The target is an acyl-CoA thioester hydrolase from Rhodospirillales.

Target sequence: MSIPTSPPPPLSGAADLPFDLADAASYRFWTDEHVRFNDLDPVGHVNNNAFGVYFESGRVALHQSLRQAADFRRHAIVMRKITIDYLAEITYPSAVRVGTRLVRLGRTSWTTGSALFVTTKGESRCHATALSVSVLVDGASHRPIPITDDLRPALEGFL

Starting minibinder sequence: SEYVDEVIANVTYTDGTKKKIEFKGPGMILESVVAELREDLKNEKNIAEVTVEVDGKEKNIKL

Structure prediction before any mutation:
């Protein structure tokens, strides 16, 4: 088995970013999620795994937008790492807005930053943040490959 | 080297907030993942509990 490429060094936490992941102003790319009854744990709060699904939906939407600029017929994007900070519970029914952006762009990988916002009585609050590491891989071998010349500028547009 | 497909660290802080760090494979080297976890958490304060799951099973891994 070939040695995986070195991922970019982990961020030392959200505090080292030049912006606040929990601030809605940090995001330009938005998707909507609706909490489903089946997302709830027995206490009536959204299950932690469902937060991951909401983050994934936002990340996939951003990645799908890249297909307008880059050819993925021989490539795939895989997620290798996600760090989620759970700040507040989400209840049912709720509408969730997910902000997603890039925070770092490496040779074979990039990191997205994202956050979940719920509005109650006109006040929007952040309920969770995430940092996700995605890697461009060859579709056949699944080995990491350098970000292609058509993909890199598209990713840069989300920094 | 032990090769694994998923490692999840769950952190609970003293104020009740939580962090999850999840690594997805396939074929990750466990020792490398544990080293990265230690680096991720080295400056964290007010941790009340940490658990680590490897391929769906809780393991005694000191972070």
């Amino acid at each position: 088995m070939s040695i995986p490429t070195s991922p970019p060094p982990p961020l030392s936490g959200a505090a080292d970013l030049p912006f606040d992941l929990a601030d809605a102003a940090s995001y330009r790319f938005w998707t909507d999620e609706h909490v489903r009854f089946n997302d709830l744990d027995p206490v009536g709060h959204v299950n932690n795994n469902a937060f991951g699904v909401y983050f994934e939906s936002g990340r996939v939407a951003l990645h799908q937008s890249l297909r307008q600029a880059a050819d993925f017929r021989r490539h795939a994007i895989v997620m290798r790492k996600i760090t989620i900070d759970y700040l507040a519970e989400i209840t049912y029914p709720s509408a969730v807005r997910v902000g997603t952006r890039l925070v770092r762009l490496g040779r074979t990988s990039w990191t997205t930053g994202s956050a979940l916002f719920v509005t109650t009585k006109g006040e929007s609050r952040c309920h969770a943040t995430a940092l996700s590491v995605s890697v461009l891989v060859d579709g056949a071998s699944h080995r990491p490959i350098p970000i292609t010349d058509d993909l890199r500028p598209a990713l840069e547009g989300f920094l | 080297s032990e090769y694994v497909d998923e490692v999840i660290a769950n952190v609970t802080y003293t104020d009740g907030t939580k962090k999850k760090i999840e690594f997805k494979g396939p074929g990750m080297i466990l020792e490398s993942v544990v080293a990265e976890l230690r680096e991720d958490l080295k400056n964290e304060k007010n941790i009340a509990e940490v658990t680590v799951e490897v391929d769906g099973k809780e393991k005694n891994i000191k972070l």

All structures and binding effects described here are computed, with no measurement behind them.

The first trial examines K18R with K24D. Predicted binding is essentially unaffected. Both positions lie on the binder's second strand and keep their backbone hydrogen bonds, to target Y86 and R80 respectively. Arginine adds a hydrogen bond to target N48 and a salt bridge to E89, while aspartate gives up lysine's packing against target M79 and R80. These changes may cancel, or each may matter little. The starting design remains the parent.

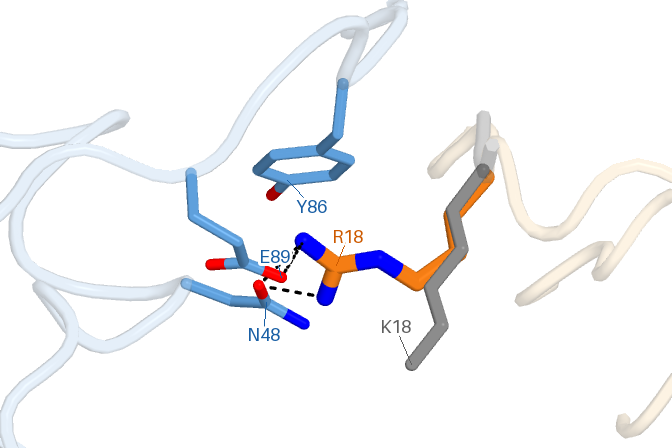
K18R beside target N48, Y86 and E89, with the old side chain gray, the new one orange and target residues blue. Throughout, dashed lines are the polar contacts of just the one model drawn; the description keeps to bonds found in a majority of the models.

Note on K19W with E22D: predicted binding drops sharply. In the parent, K19 lies against target T83 and forms a salt bridge with D85, while E22 packs and pairs its backbone with target I82. The variant cannot be placed reliably, so its contacts are unknown. Tryptophan removes a charge and aspartate is poorly suited to strands, but their effects cannot be separated.

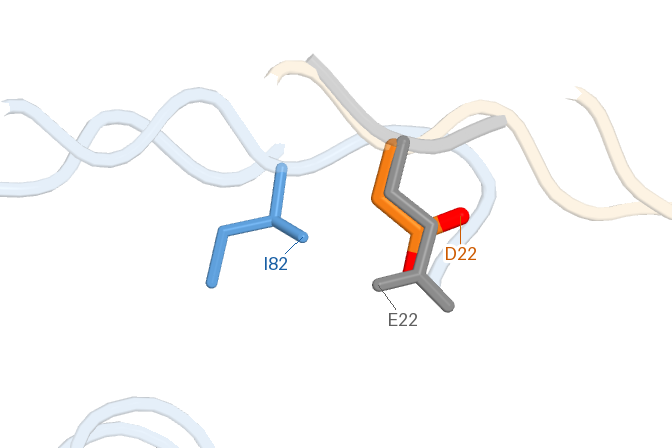
E22D near target I82, with the variant laid onto the parent's pose.

Once Y13F and F23W are introduced, the modelled interaction strengthens. Position 13, on the binder's first strand, makes no lasting target contact with either ring. W23 rests against target K81 as phenylalanine did, and binder E22 loses its packing on target I82. The larger ring may cover the lysine's aliphatic stem better, though the contacts do not show which mutation helps. This variant becomes the parent.

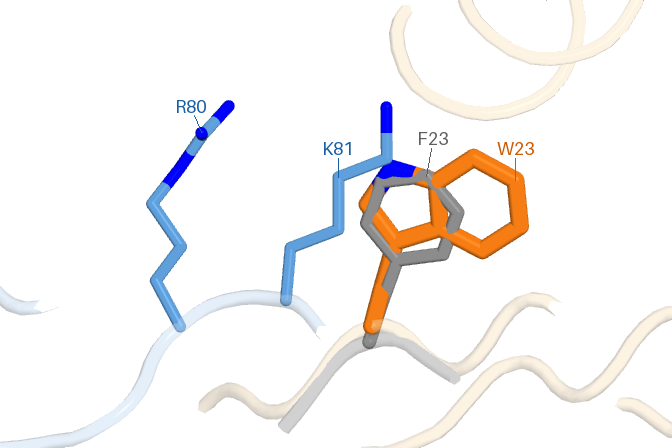
F23W beside target R80 and K81.

The next trial examines K19S with D40P. Predicted binding is diminished. Serine trades the salt bridge with target D85 for a hydrogen bond, and proline, in the binder's helix, loses the salt bridge with target K81. The pose shifts: binder V11, S19 and L41 now meet target L11, while binder K18 and E36 stop packing on target Y86 and K81. Lost charge pairing and a distorted helix are both plausible causes.

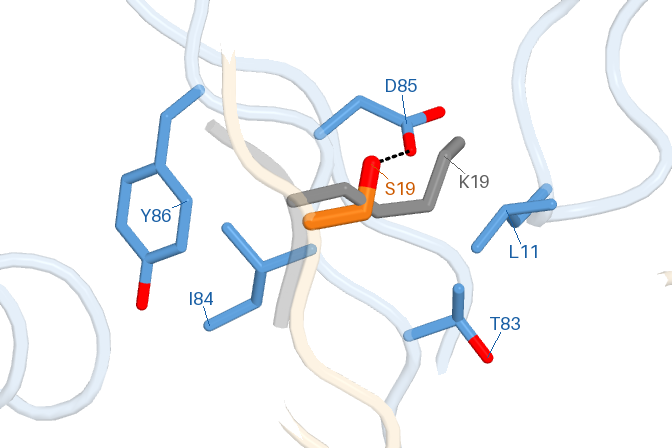
K19S with target L11, T83, I84, D85 and Y86.

Note on I21N with D40N: predicted binding falls steeply. The variant has no dependable pose. Binder I21 only grazes target K81, I82 and T83 in the parent, but its branched, hydrophobic side chain may support the strand. Asparagine at 40 keeps aspartate's shape without the charge that pairs with target K81. Either loss could be responsible.

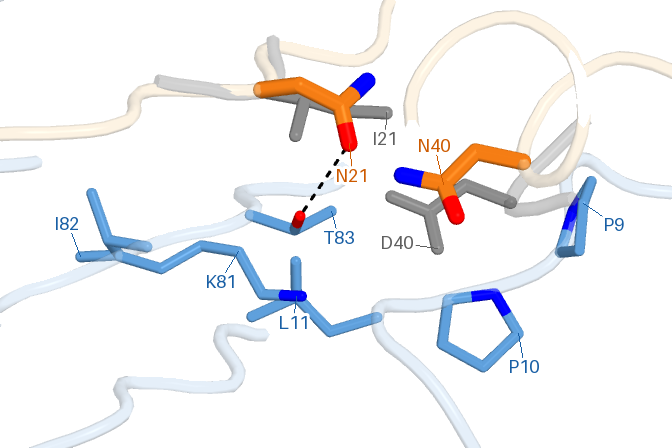
I21N and D40N with target P9, P10, L11, K81, I82 and T83.

Once I21T and K24D are introduced, the modelled interaction weakens greatly. Threonine packs against target K81 and T83 and hydrogen bonds to T83. Binder K20 also gains a hydrogen bond to target N49 and E22 regains packing on target I82, while D24 loses contact with target M79. These mostly added contacts do not explain the decline. K24D appeared without evident harm in the first trial, which casts suspicion on the polar replacement of I21, although the parent has changed since.

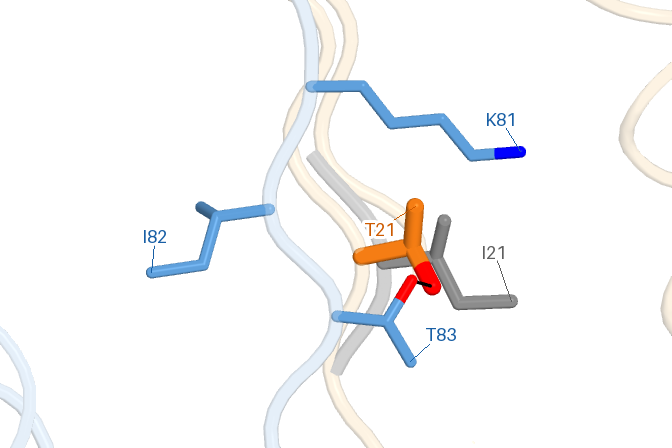
I21T beside target K81, I82 and T83.

Here E22Q and K24V are examined together. Predicted binding is enhanced. Glutamine keeps the backbone hydrogen bond to target I82 and restores packing against it. Valine keeps the backbone bond to target R80 and packs on that residue instead of M79. Neutral side chains may suit this stretch, with less repulsion near R80 and easier burial against I82, but neither mutation is tested alone. Both carry forward into the new parent.

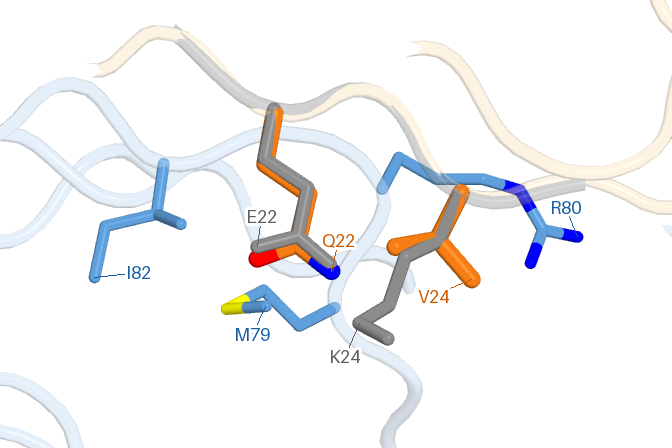
E22Q and K24V with target M79, R80 and I82.

Note on K18H with V24I: predicted binding stays put. Histidine preserves the backbone bond and packing with target Y86 and adds a hydrogen bond to N48. Isoleucine reaches target M79 as well as R80. The extra contacts bring no evident benefit, and the parent is kept.

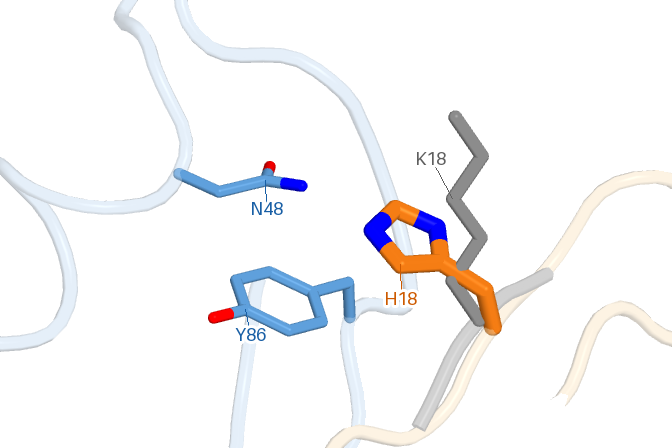
K18H beside target N48 and Y86.

Once K18W and K20G are introduced, the modelled interaction weakens. Tryptophan retains the contacts with target Y86, hydrogen bonds to N48 and packs against E89. Glycine keeps the backbone bond to target I84. No lost contact accounts for the result. Glycine's flexibility may loosen the pairing strand, though a cost from the bulky tryptophan cannot be excluded.

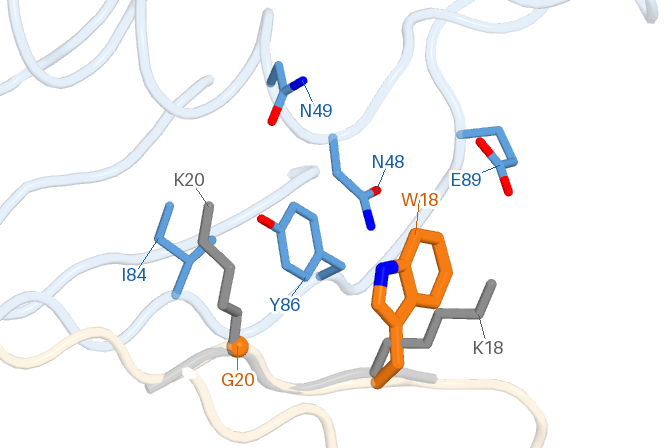
K18W and K20G with target N48, N49, I84, Y86 and E89.

This trial examines K20H with V24M. Predicted binding is largely unaffected. Histidine keeps the backbone bond to target I84 and adds packing on Y86. Methionine extends beyond target R80 to M79 and K81, and binder T17 comes against target L87. Broader contact again yields no clear gain, so the parent stands.

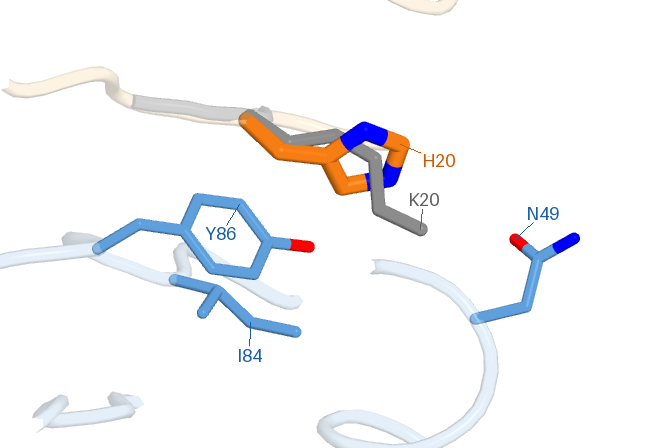
K20H beside target N49, I84 and Y86.

Note on K18L with D40Y: predicted binding goes down sharply. Leucine meets target Y86 just as lysine did. Tyrosine, however, loses the salt bridge to target K81 and finds no stable replacement contact, and binder E36 stops packing on that lysine. The lost contacts center on K81, which points to D40Y as the likelier cause.

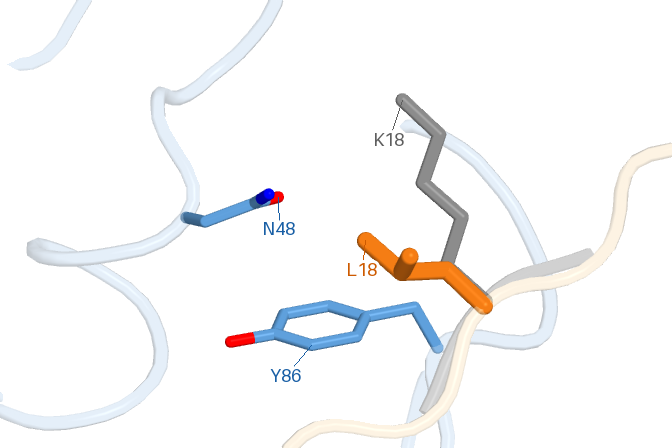
K18L beside target N48 and Y86.

Once K18R and V24A are introduced, the modelled interaction persists much as before. Arginine again adds a hydrogen bond to target N48 and a salt bridge to E89. Alanine loses the packing on target R80 but keeps the backbone bond. Unless arginine masks a loss, side-chain size at binder position 24 seems to matter little. The parent is unchanged.

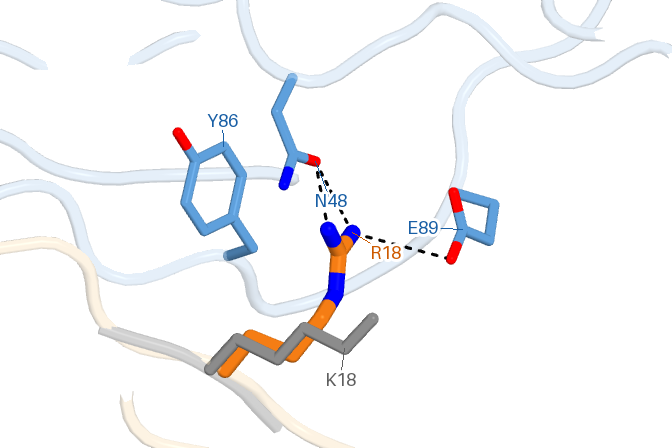
K18R with target N48, Y86 and E89.

Here E36D and D40S are examined. Predicted binding is greatly diminished. In the parent, both helix residues form salt bridges with target K81, and E36 also packs against it. No reliable pose emerges for the variant. Shortening one acid while removing the other plausibly leaves the helix with little hold on that lysine.

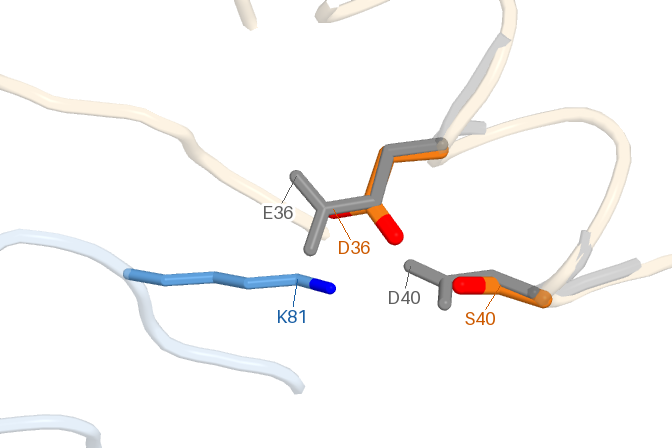
E36D and D40S near target K81, with the variant laid onto the parent's pose.

Note on K20W with Q22V: predicted binding falls far below the parent's. The original residues pair their backbones with target I84 and I82, and Q22 also packs on I82. The variant's placement is too uncertain to read contacts from. Both new side chains generally suit strands, so a poor local fit, from tryptophan's bulk or valine's branching, is a possible explanation.

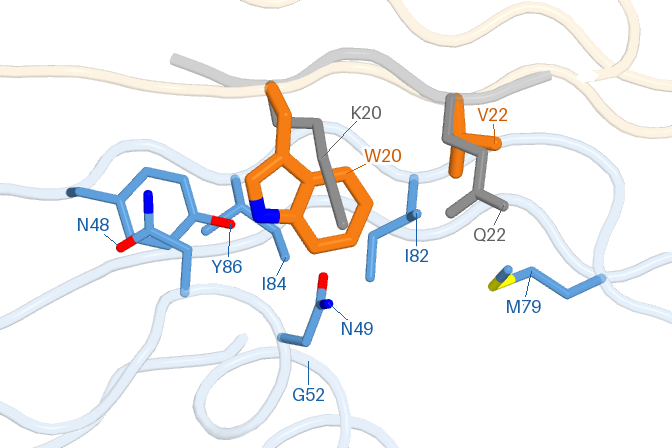
K20W and Q22V with target N48, N49, G52, M79, I82, I84 and Y86, with the variant laid onto the parent's pose.

Once Q22N and E36Q are introduced, the modelled interaction weakens drastically. Again there is no trustworthy pose. Asparagine shortens the side chain that packs on target I82, and glutamine removes a charge that pairs with target K81. Either may contribute, although every trial with a shorter residue at binder position 22 has fared badly.

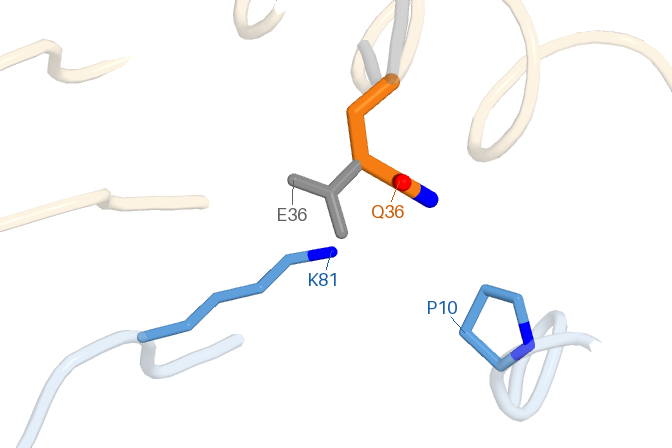
E36Q near target P10 and K81, with the variant laid onto the parent's pose.

This trial examines K19M with E36D. Predicted binding is about the same. Methionine keeps the packing on target T83 but loses contact with D85, suggesting that this salt bridge is dispensable. Aspartate stops packing on target K81 yet keeps its salt bridge, and binder I21 now packs there. That E36D is tolerated here implicates D40S, alone or in combination, in the earlier decline of that pair. The parent is retained.

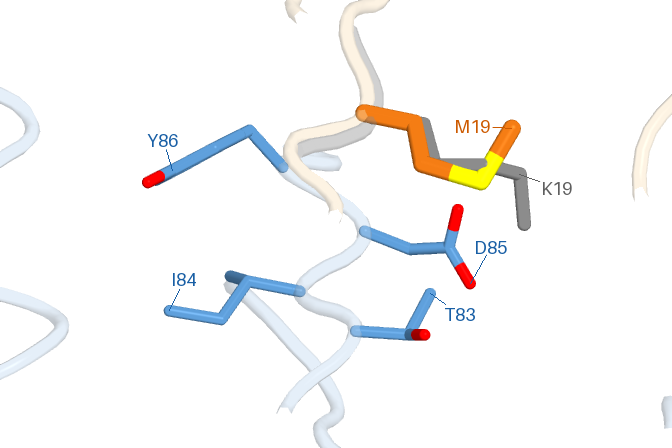
K19M with target T83, I84, D85 and Y86.

The best design overall comes from the seventh trial and carries Y13F, E22Q, F23W and K24V. It is predicted to bind far better than the starting design, with a confidently modelled interface.

Final sequence: SEYVDEVIANVTFTDGTKKKIQWVGPGMILESVVAELREDLKNEKNIAEVTVEVDGKEKNIKL

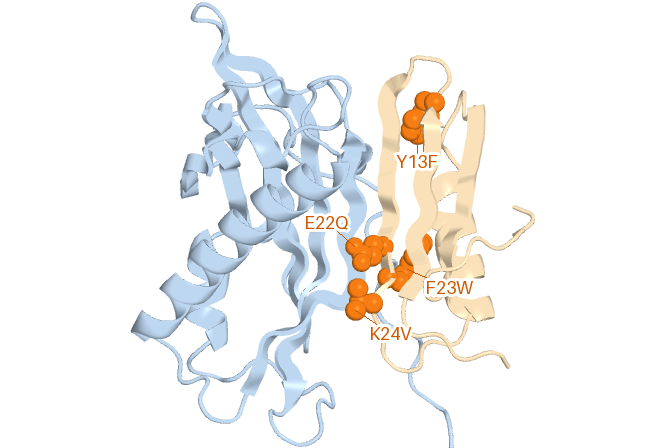
The whole final complex, with the target pale blue, the binder pale orange and side chains that differ from the start as orange spheres.

The predictions favor a binder strand that pairs through its backbone at positions 18, 20, 22 and 24 with target Y86, I84, I82 and R80. They also favor surrounding target K81 with an aromatic residue at binder position 23, tryptophan in the best design, and helix acids at 36 and 40. Either acid appears to serve at 36, whereas every variant lacking D40 fares worse, though always alongside another mutation.

On the binder strand, the preferred pattern keeps hydrophobic isoleucine at 21 and a long, unbranched residue such as glutamine at 22. There is more freedom elsewhere: lysine, arginine or histidine at 18, lysine or methionine at 19, lysine or histidine at 20, and a range of nonpolar residues at 24. Extra contacts at these positions bring no clear predicted gain. With the caveat that all were tested in pairs, the changes to avoid are neutralizing either helix acid, making 21 polar, shortening 22, placing serine or tryptophan at 19, and placing glycine or tryptophan at 20.